Fitting a nanobody to the loops of an NFACT domain

This site asks a binder to meet greasy and polar chemistry side by side. Its loops and adjoining strand offer leucine, proline and aromatic rings, which shed water readily, beside asparagine, serine and lysine, which need polar partners when buried. The target is an NFACT RNA-binding domain-containing protein from Klosneuvirinae, possibly just one domain of it.

Target sequence: MVKEDDSYPNNKIKIGENKEENDTLVKSAKDTDIWFHLSNLPSCHVILECDKKNEATKDMIRYCAQLVKQNTKYKNFSKLKVTYTEIRNVRRTSTVGMVILKGKTNDIVI

Starting nanobody: QVQLVESGGGLVQAGGSLRLSCAASGSILSTHVMGWYRQAPGKQRELVAAINRYGTTYYADSVKGRFTLSRDNAKNTVYLQMNSLKPEDTAVYYCNVDADRDYWGQGTQVTVSS

Here is the predicted structure of the unmutated complex.
Amino acid sequence: MVKEDDSYPNNKIKIGENKEENDTLVKSAKDTDIWFHLSNLPSCHVILECDKKNEATKDMIRYCAQLVKQNTKYKNFSKLKVTYTEIRNVRRTSTVGMVILKGKTNDIVI
Amino acid sequence: QVQLVESGGGLVQAGGSLRLSCAASGSILSTHVMGWYRQAPGKQRELVAAINRYGTTYYADSVKGRFTLSRDNAKNTVYLQMNSLKPEDTAVYYCNVDADRDYWGQGTQVTVSS
């Protein structure tokens, strides 16, 4: 079962704990939802649910990036890069839990 | 099946250097993250360095500036150059590949004496 974080009542956060859950999160997400993953390292997927009335804030983005890091074997490394982008820029692949990115992406260091 | 073989461990005085090697089967180096973990007696195994498929290296804060991870694709081998060694670096060092699951070598002992 996908883990949920309720820190932001109007912007639900979902965390995939395995490759099947990661795939399900991307498949079911809206184009405007924001996807988070470690840059170029194995990582869980985190989804921040967003829409026109409930846009992401800088605090939400930093919080979700920290959630990504906390859920990896790299949690005790400093200054890791987290990639985030709208789901519209994320394509699922034939390998369950793997995606490719097209279009604009952003990074945050945490 | 992935096979990993570590070598290069030994006994060294504080301030000294060692180079660990990890030879991997197949072309795993160019497609997966490889890392070095260490485990001191009575402690949990900890990740100290990793190199991704693009050659980008990552280090735990405790070894940054002293350890350098590199790879030689022709020999299918990664290296951990350990400089300025301290007694707290004493541990069994394990090579790891982060693929569909974690694969581990048998480990190589590093002992740093004062």
């Amino acid at each position: 079962m996908v883990k949920e974080d309720d820190s932001y009542p109007n912007n639900k956060i979902k965390i995939g704990e395995n490759k099947e859950e990661n795939d399900t999160l991307v498949k079911s997400a809206k184009d405007t939802d924001i996807w988070f993953h470690l840059s170029n390292l194995p990582s869980c997927h985190v989804i921040l649910e967003c829409d026109k009335k409930n846009e992401a804030t800088k605090d939400m983005i930093r919080y979700c990036a920290q959630l990504v890091k906390q859920n990896t074997k790299y949690k005790n490394f400093s200054k890791l890069k987290v990639t985030y982008t709208e789901i519209r820029n994320v394509r699922r692949t034939s390998t369950v839990g793997m995606v490719i990115l097209k279009g604009k992406t952003n990074d945050i260091v945490i | 099946q992935v096979q990993l073989v570590e070598s290069g461990g030994g006994l060294v005085q504080a301030g000294g250097s060692l180079r660990l090697s990890c030879a991997a089967s197949g072309s795993i180096l160019s497609t997966h993250v490889m890392g070095w973990y260490r485990q001191a007696p009575g402690k949990q195994r900890e990740l100290v360095a990793a190199i991704n498929r693009y050659g980008t290296t990552y280090y735990a804060d405790s070894v940054k500036g002293r350890f350098t991870l590199s790879r030689d694709n022709a020999k299918n081998t990664v290296y951990l150059q350990m400089n300025s060694l301290k007694p707290e670096d004493t541990a069994v060092y394990y090579c790891n590949v982060d693929a569909d699951r974690d694969y581990w070598g048998q480990g190589t002992q590093v002992t740093v004496s004062s």

All structures and outcomes here are computed, and none is measured. Numbering runs sequentially along each chain, with no antibody scheme. Every change is in the binder, and each variant is built on and compared with the running best, initially the starting nanobody.

What happens with Y58V and Y59R? In CDR2, Y58 lies against the target's L41, F77 and L80, while Y59 only grazes F77. The variant scores far below the running best and has no reliable pose. Valine may be too short to cover that hydrophobic patch, though the new arginine could also contribute.

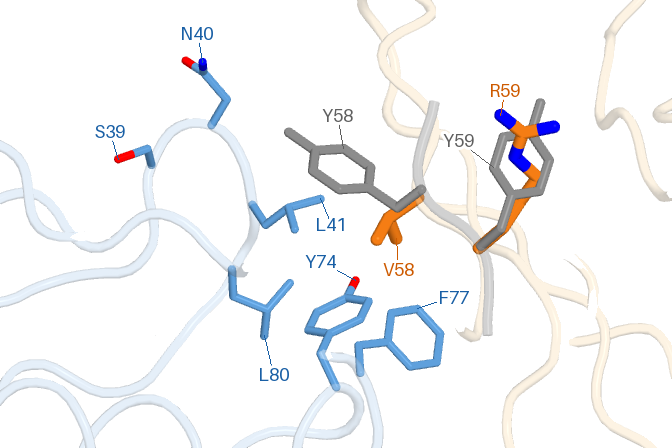
Y58V and Y59R near target L41, F77 and L80, with old side chains gray, new ones orange and target residues blue. In every panel, a dashed line is a polar contact in that particular model; the discussion ignores those that don't recur across predictions.

How do M34N, N52E, Y58R and D102T fare together? M34 in CDR1 has no steady target contact, N52 in CDR2 hydrogen-bonds to the target's N40 backbone, Y58 covers the hydrophobic patch, and D102 in CDR3 forms a salt bridge with target K73. This combination scores far below the running best, with no dependable placement. A charge on the patch and the removal of polar partners are both plausible costs.

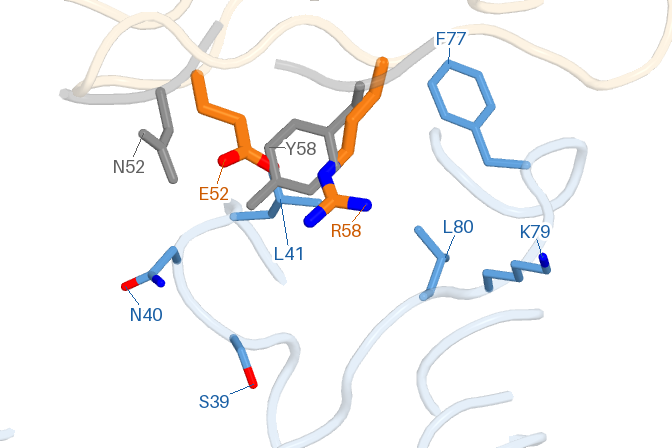
Y58R and N52E near target N40, L41, F77 and L80.

What about Y54R with Y59F? Y54 in CDR2 rests on the target's N40, and Y59 skims F77. The variant scores about level with the running best and is not kept. R54 hardly reaches N40, and F59 brushes F77 and S78. Binder K64 gains a hydrogen bond to the S78 backbone, while D102 loses its bridge to K73. Neither tyrosine seems essential.

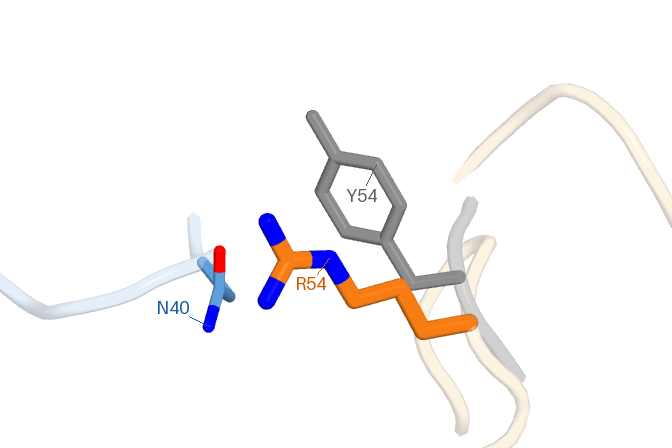
Y54R beside target N40.

Where do Y58E and D98S lead? Y58 sits on the patch, and D98 in CDR3 pairs with the target's K73. The result scores far below the running best, and no convincing complex emerges. Glutamate is costly to bury against hydrocarbon, and serine cannot balance a lysine's charge, so either could be responsible.

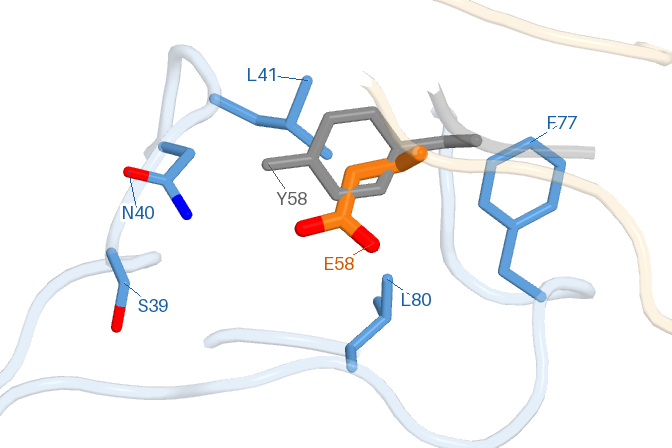
Y58E near target L41, F77 and L80.

What do Y59D and N96D do? Y59 and the CDR3 residue N96 make only glancing contact, with target F77 and K73 respectively. The pair scores below the running best, and its pose is uncertain. Such faint contacts explain little, though the added charges may disturb the nanobody itself.

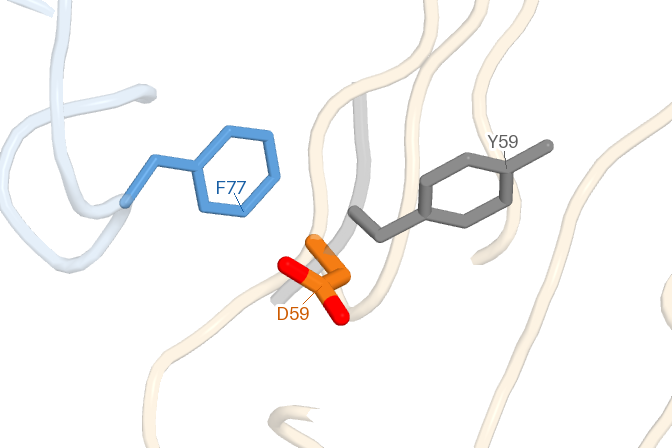
Y59D beside target F77.

How does the site respond to N52D and D98E? N52 bonds to the target's N40 backbone, and D98 bridges to K73. This variant scores roughly the same as the running best, which stays. D52 scarcely meets N40, while the longer E98 keeps the salt bridge and leans on target P42. Binder D61 gains a backbone hydrogen bond with N76, and D102 lets go of K73. Either acid appears workable at 98.

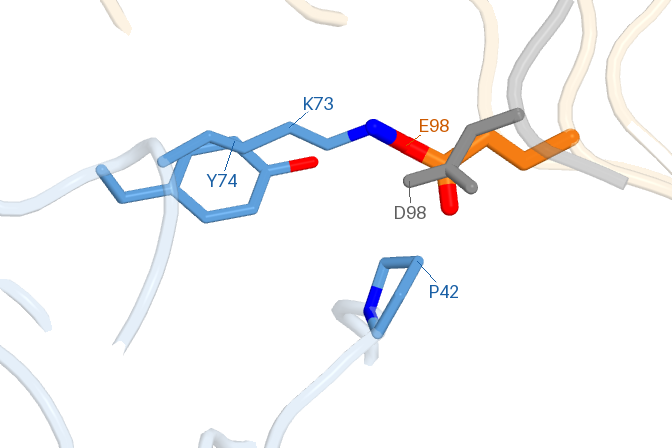
D98E with target P42, K73 and Y74.

What follows from V33G and Y54H? V33 in CDR1 nestles against the target's P42, and Y54 against N40. Together they score far below the running best, without a trustworthy pose. Glycine removes the side chain that meets the proline and may loosen CDR1, but its effect cannot be separated from the histidine's.

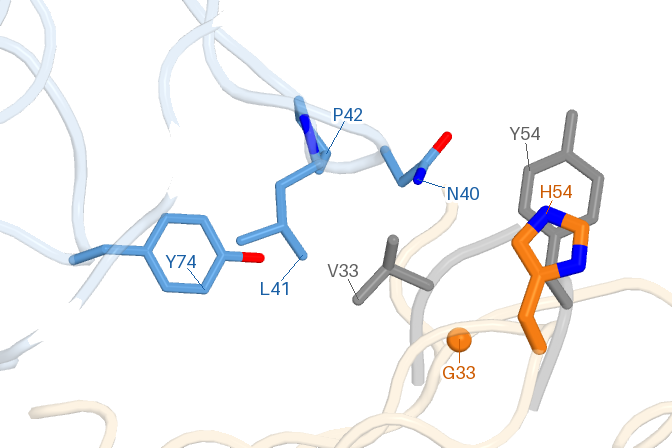
V33G and Y54H near target N40, L41, P42 and Y74.

And V33I, Y54K, Y58L and N96V? The old residues meet the target at P42, at N40, across the patch and faintly at K73, respectively. The variant scores far below the running best and finds no settled position. Leucine is hydrophobic but lacks a flat ring, so shape may matter at 58, although the other changes cloud that reading.

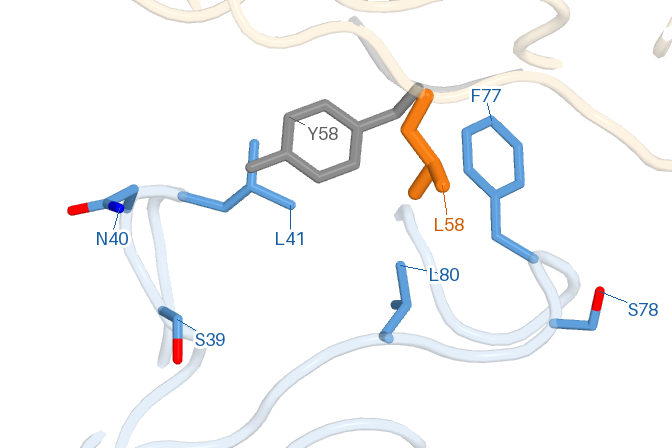
Y58L, with the variant laid onto the earlier design's pose, near target L41, F77 and L80.

What does Y59I do alone? The tyrosine only skims the target's F77. This change scores above the running best and is carried forward. I59 touches F77 just as lightly, but elsewhere binder V33 now packs against Y74, A50 against F77 and D98 against K73, while L47 leaves K73 and A60 leaves F77. The benefit is probably indirect: isoleucine favors an extended backbone and may adjust how its neighbors sit.

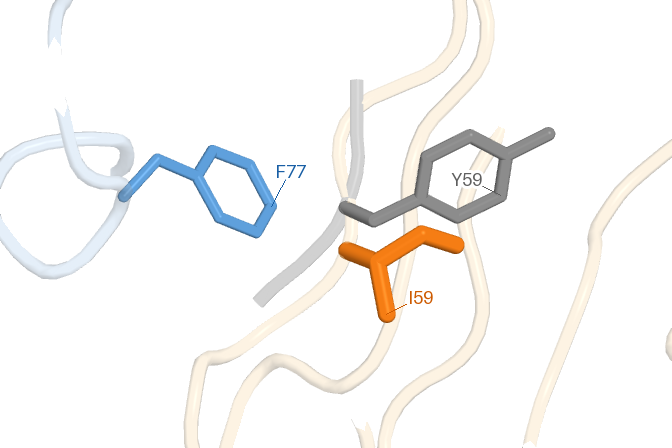
Y59I beside target F77.

What about Y58V by itself? Y58 still spans the target's L41, F77 and L80. The variant scores far below the running best, with no credible pose. Here the loss belongs to one change, and a small branched side chain presumably cannot replace the ring's broad surface.

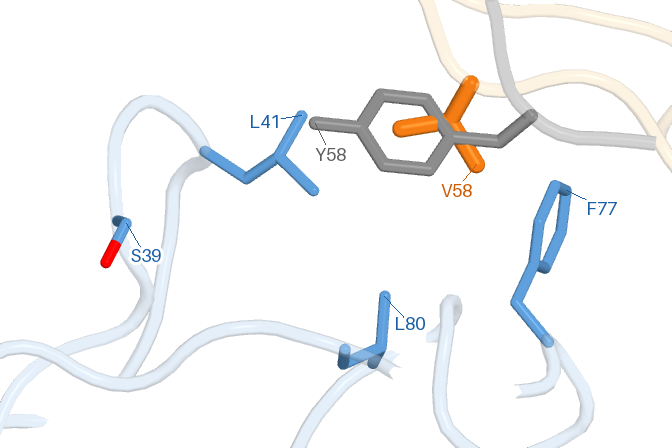
Y58V near target L41, F77 and L80.

How do Y54E and D100G compare? Y54 lies on the target's N40, while D100 in CDR3 has no lasting target contact. They score below the running best. E54 only grazes N40 and G100 stays clear of the target; binder A60 regains F77, and D98 slips off P42. Thinner contact with N40 or a floppier CDR3 could account for the drop.

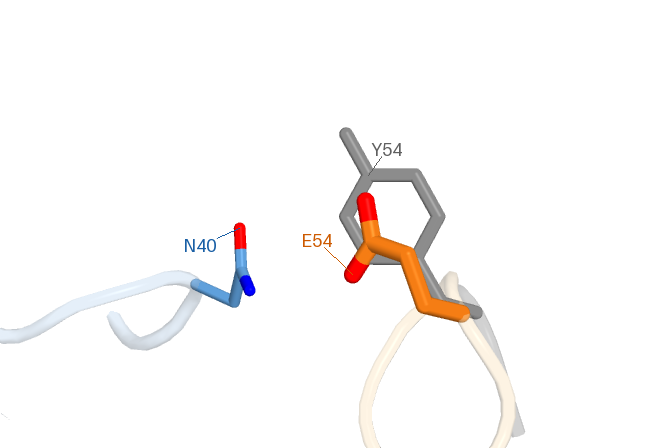
Y54E beside target N40.

What comes of N52D, Y54S, Y58H and D98E? N52 and Y54 meet the target's N40, Y58 covers the patch, and D98 bridges to K73 while touching P42 and Y74. The combination scores above the running best, and all four changes are kept. H58 retains the patch, E98 the salt bridge and S54 the contact with N40, while D52 fits against N40 and L41. Binder R53 now rests on N40 and bonds to it backbone to backbone, and L47 returns to K73. Binder V33, A50 and D102 lose Y74, F77 and K73, respectively. Smaller side chains may let CDR2 settle closer, but no single change can take the credit.

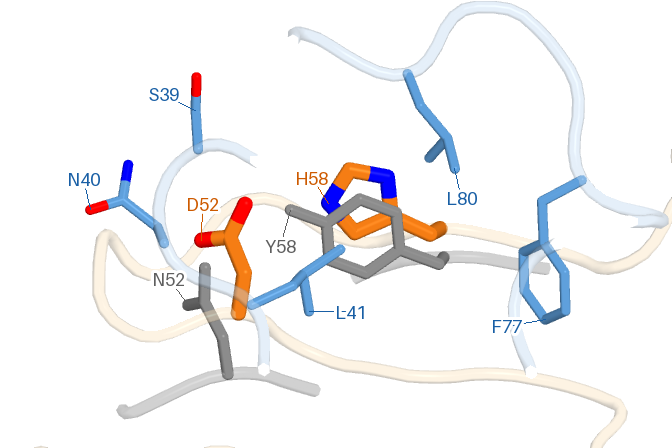
Y58H and N52D near target N40, L41, F77 and L80.

Where do S54N, H58L, I59V and E98V leave the design? S54 touches the target's N40, H58 covers the patch, I59 brushes F77, and E98 pairs with K73. This set scores far below the running best and cannot be placed reliably. Losing the ring and the acid together is a likely explanation.

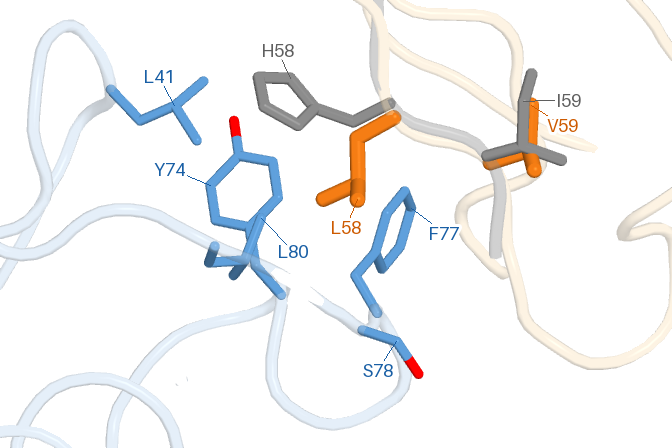
H58L and I59V, with the variant laid onto the earlier design's pose, near target L41, F77 and L80.

What happens with H58Y and I59Y, which restore the starting residues? H58 lies on the patch, with I59 at the fringe of target F77. The variant scores far below the running best, and its pose is unresolved. A ring at 58 is evidently not enough. The tyrosines may suit the altered CDR2 poorly, and undoing Y59I may contribute.

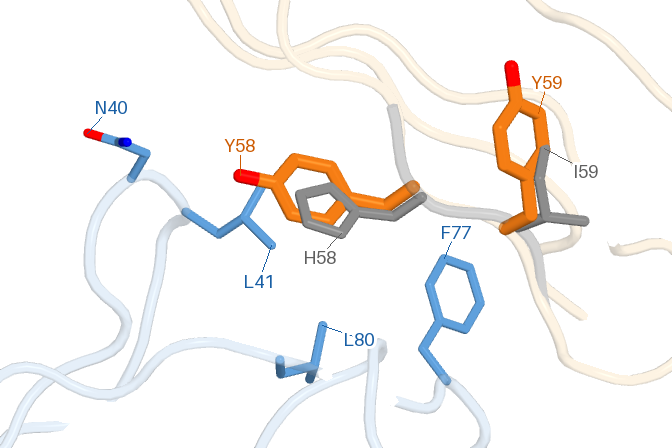
H58Y and I59Y near target N40, L41, F77 and L80.

What is the effect of T57P and I59V? T57 in CDR2 makes no steady target contact, and I59 grazes the target's F77. The pair scores above the running best and is carried forward. The contacts are essentially unchanged and do not explain the gain. Proline may stiffen the backbone next to H58, while valine keeps a branched side chain at 59.

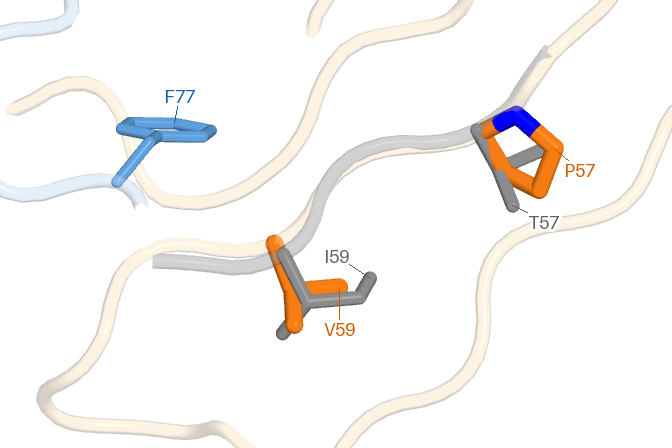
I59V and T57P near target F77.

How does D52W fare? D52 fits against the target's N40 and L41. The change scores far below the running best. W52 extends to P42, binder H58 picks up L41 and D61 presses on S78, but V33 loses L41 and R53 loses both its packing and its backbone bond with N40. The bulky indole probably wedges CDR2 away from the target loop.

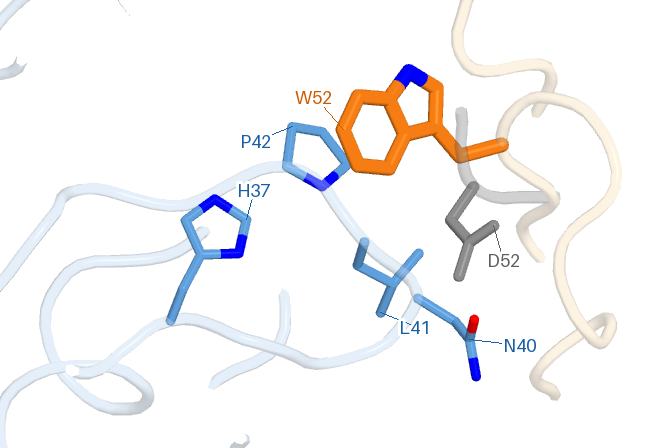
D52W, with the old binder laid onto the new pose, near target N40, L41 and P42.

The best design overall carries N52D, Y54S, T57P, Y58H, Y59V and D98E. It scores far above the start, with a moderately confident predicted interface.

Final nanobody: QVQLVESGGGLVQAGGSLRLSCAASGSILSTHVMGWYRQAPGKQRELVAAIDRSGTPHVADSVKGRFTLSRDNAKNTVYLQMNSLKPEDTAVYYCNVEADRDYWGQGTQVTVSS

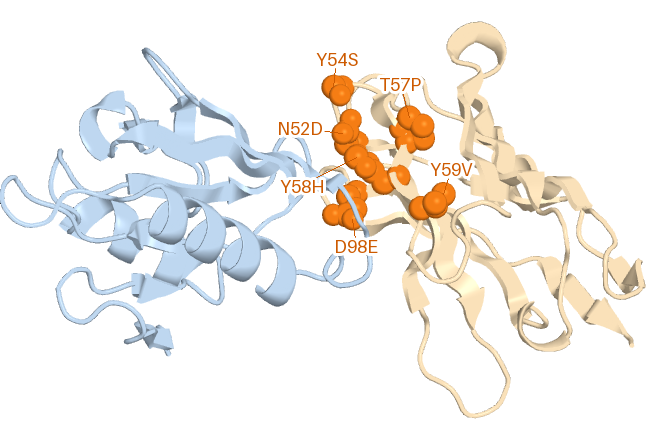
The final complex, with the target pale blue, the binder pale orange and side chains that differ from the start as orange spheres.

What does this target want from a binder? The predictions favor a flat ring at binder position 58 against target F77 and L80, with histidine in the best design, and an acid at 98 facing K73. They favor a compact residue at 52, leaving room for R53 to meet the N40 backbone, and isoleucine or valine at 59, possibly helped by proline at 57. The best design also keeps hydrophobic V33 on the target's L41 and P42, along with framework support: Y37 bonding to K73, L47 and A60 against F77, and D61 bonding to N76 and S78. The predictions argue against valine at 58 and tryptophan at 52. Less directly, since these changes came with others, they discourage leucine or a charged residue at 58, glycine at 33 and removing the acid at 98.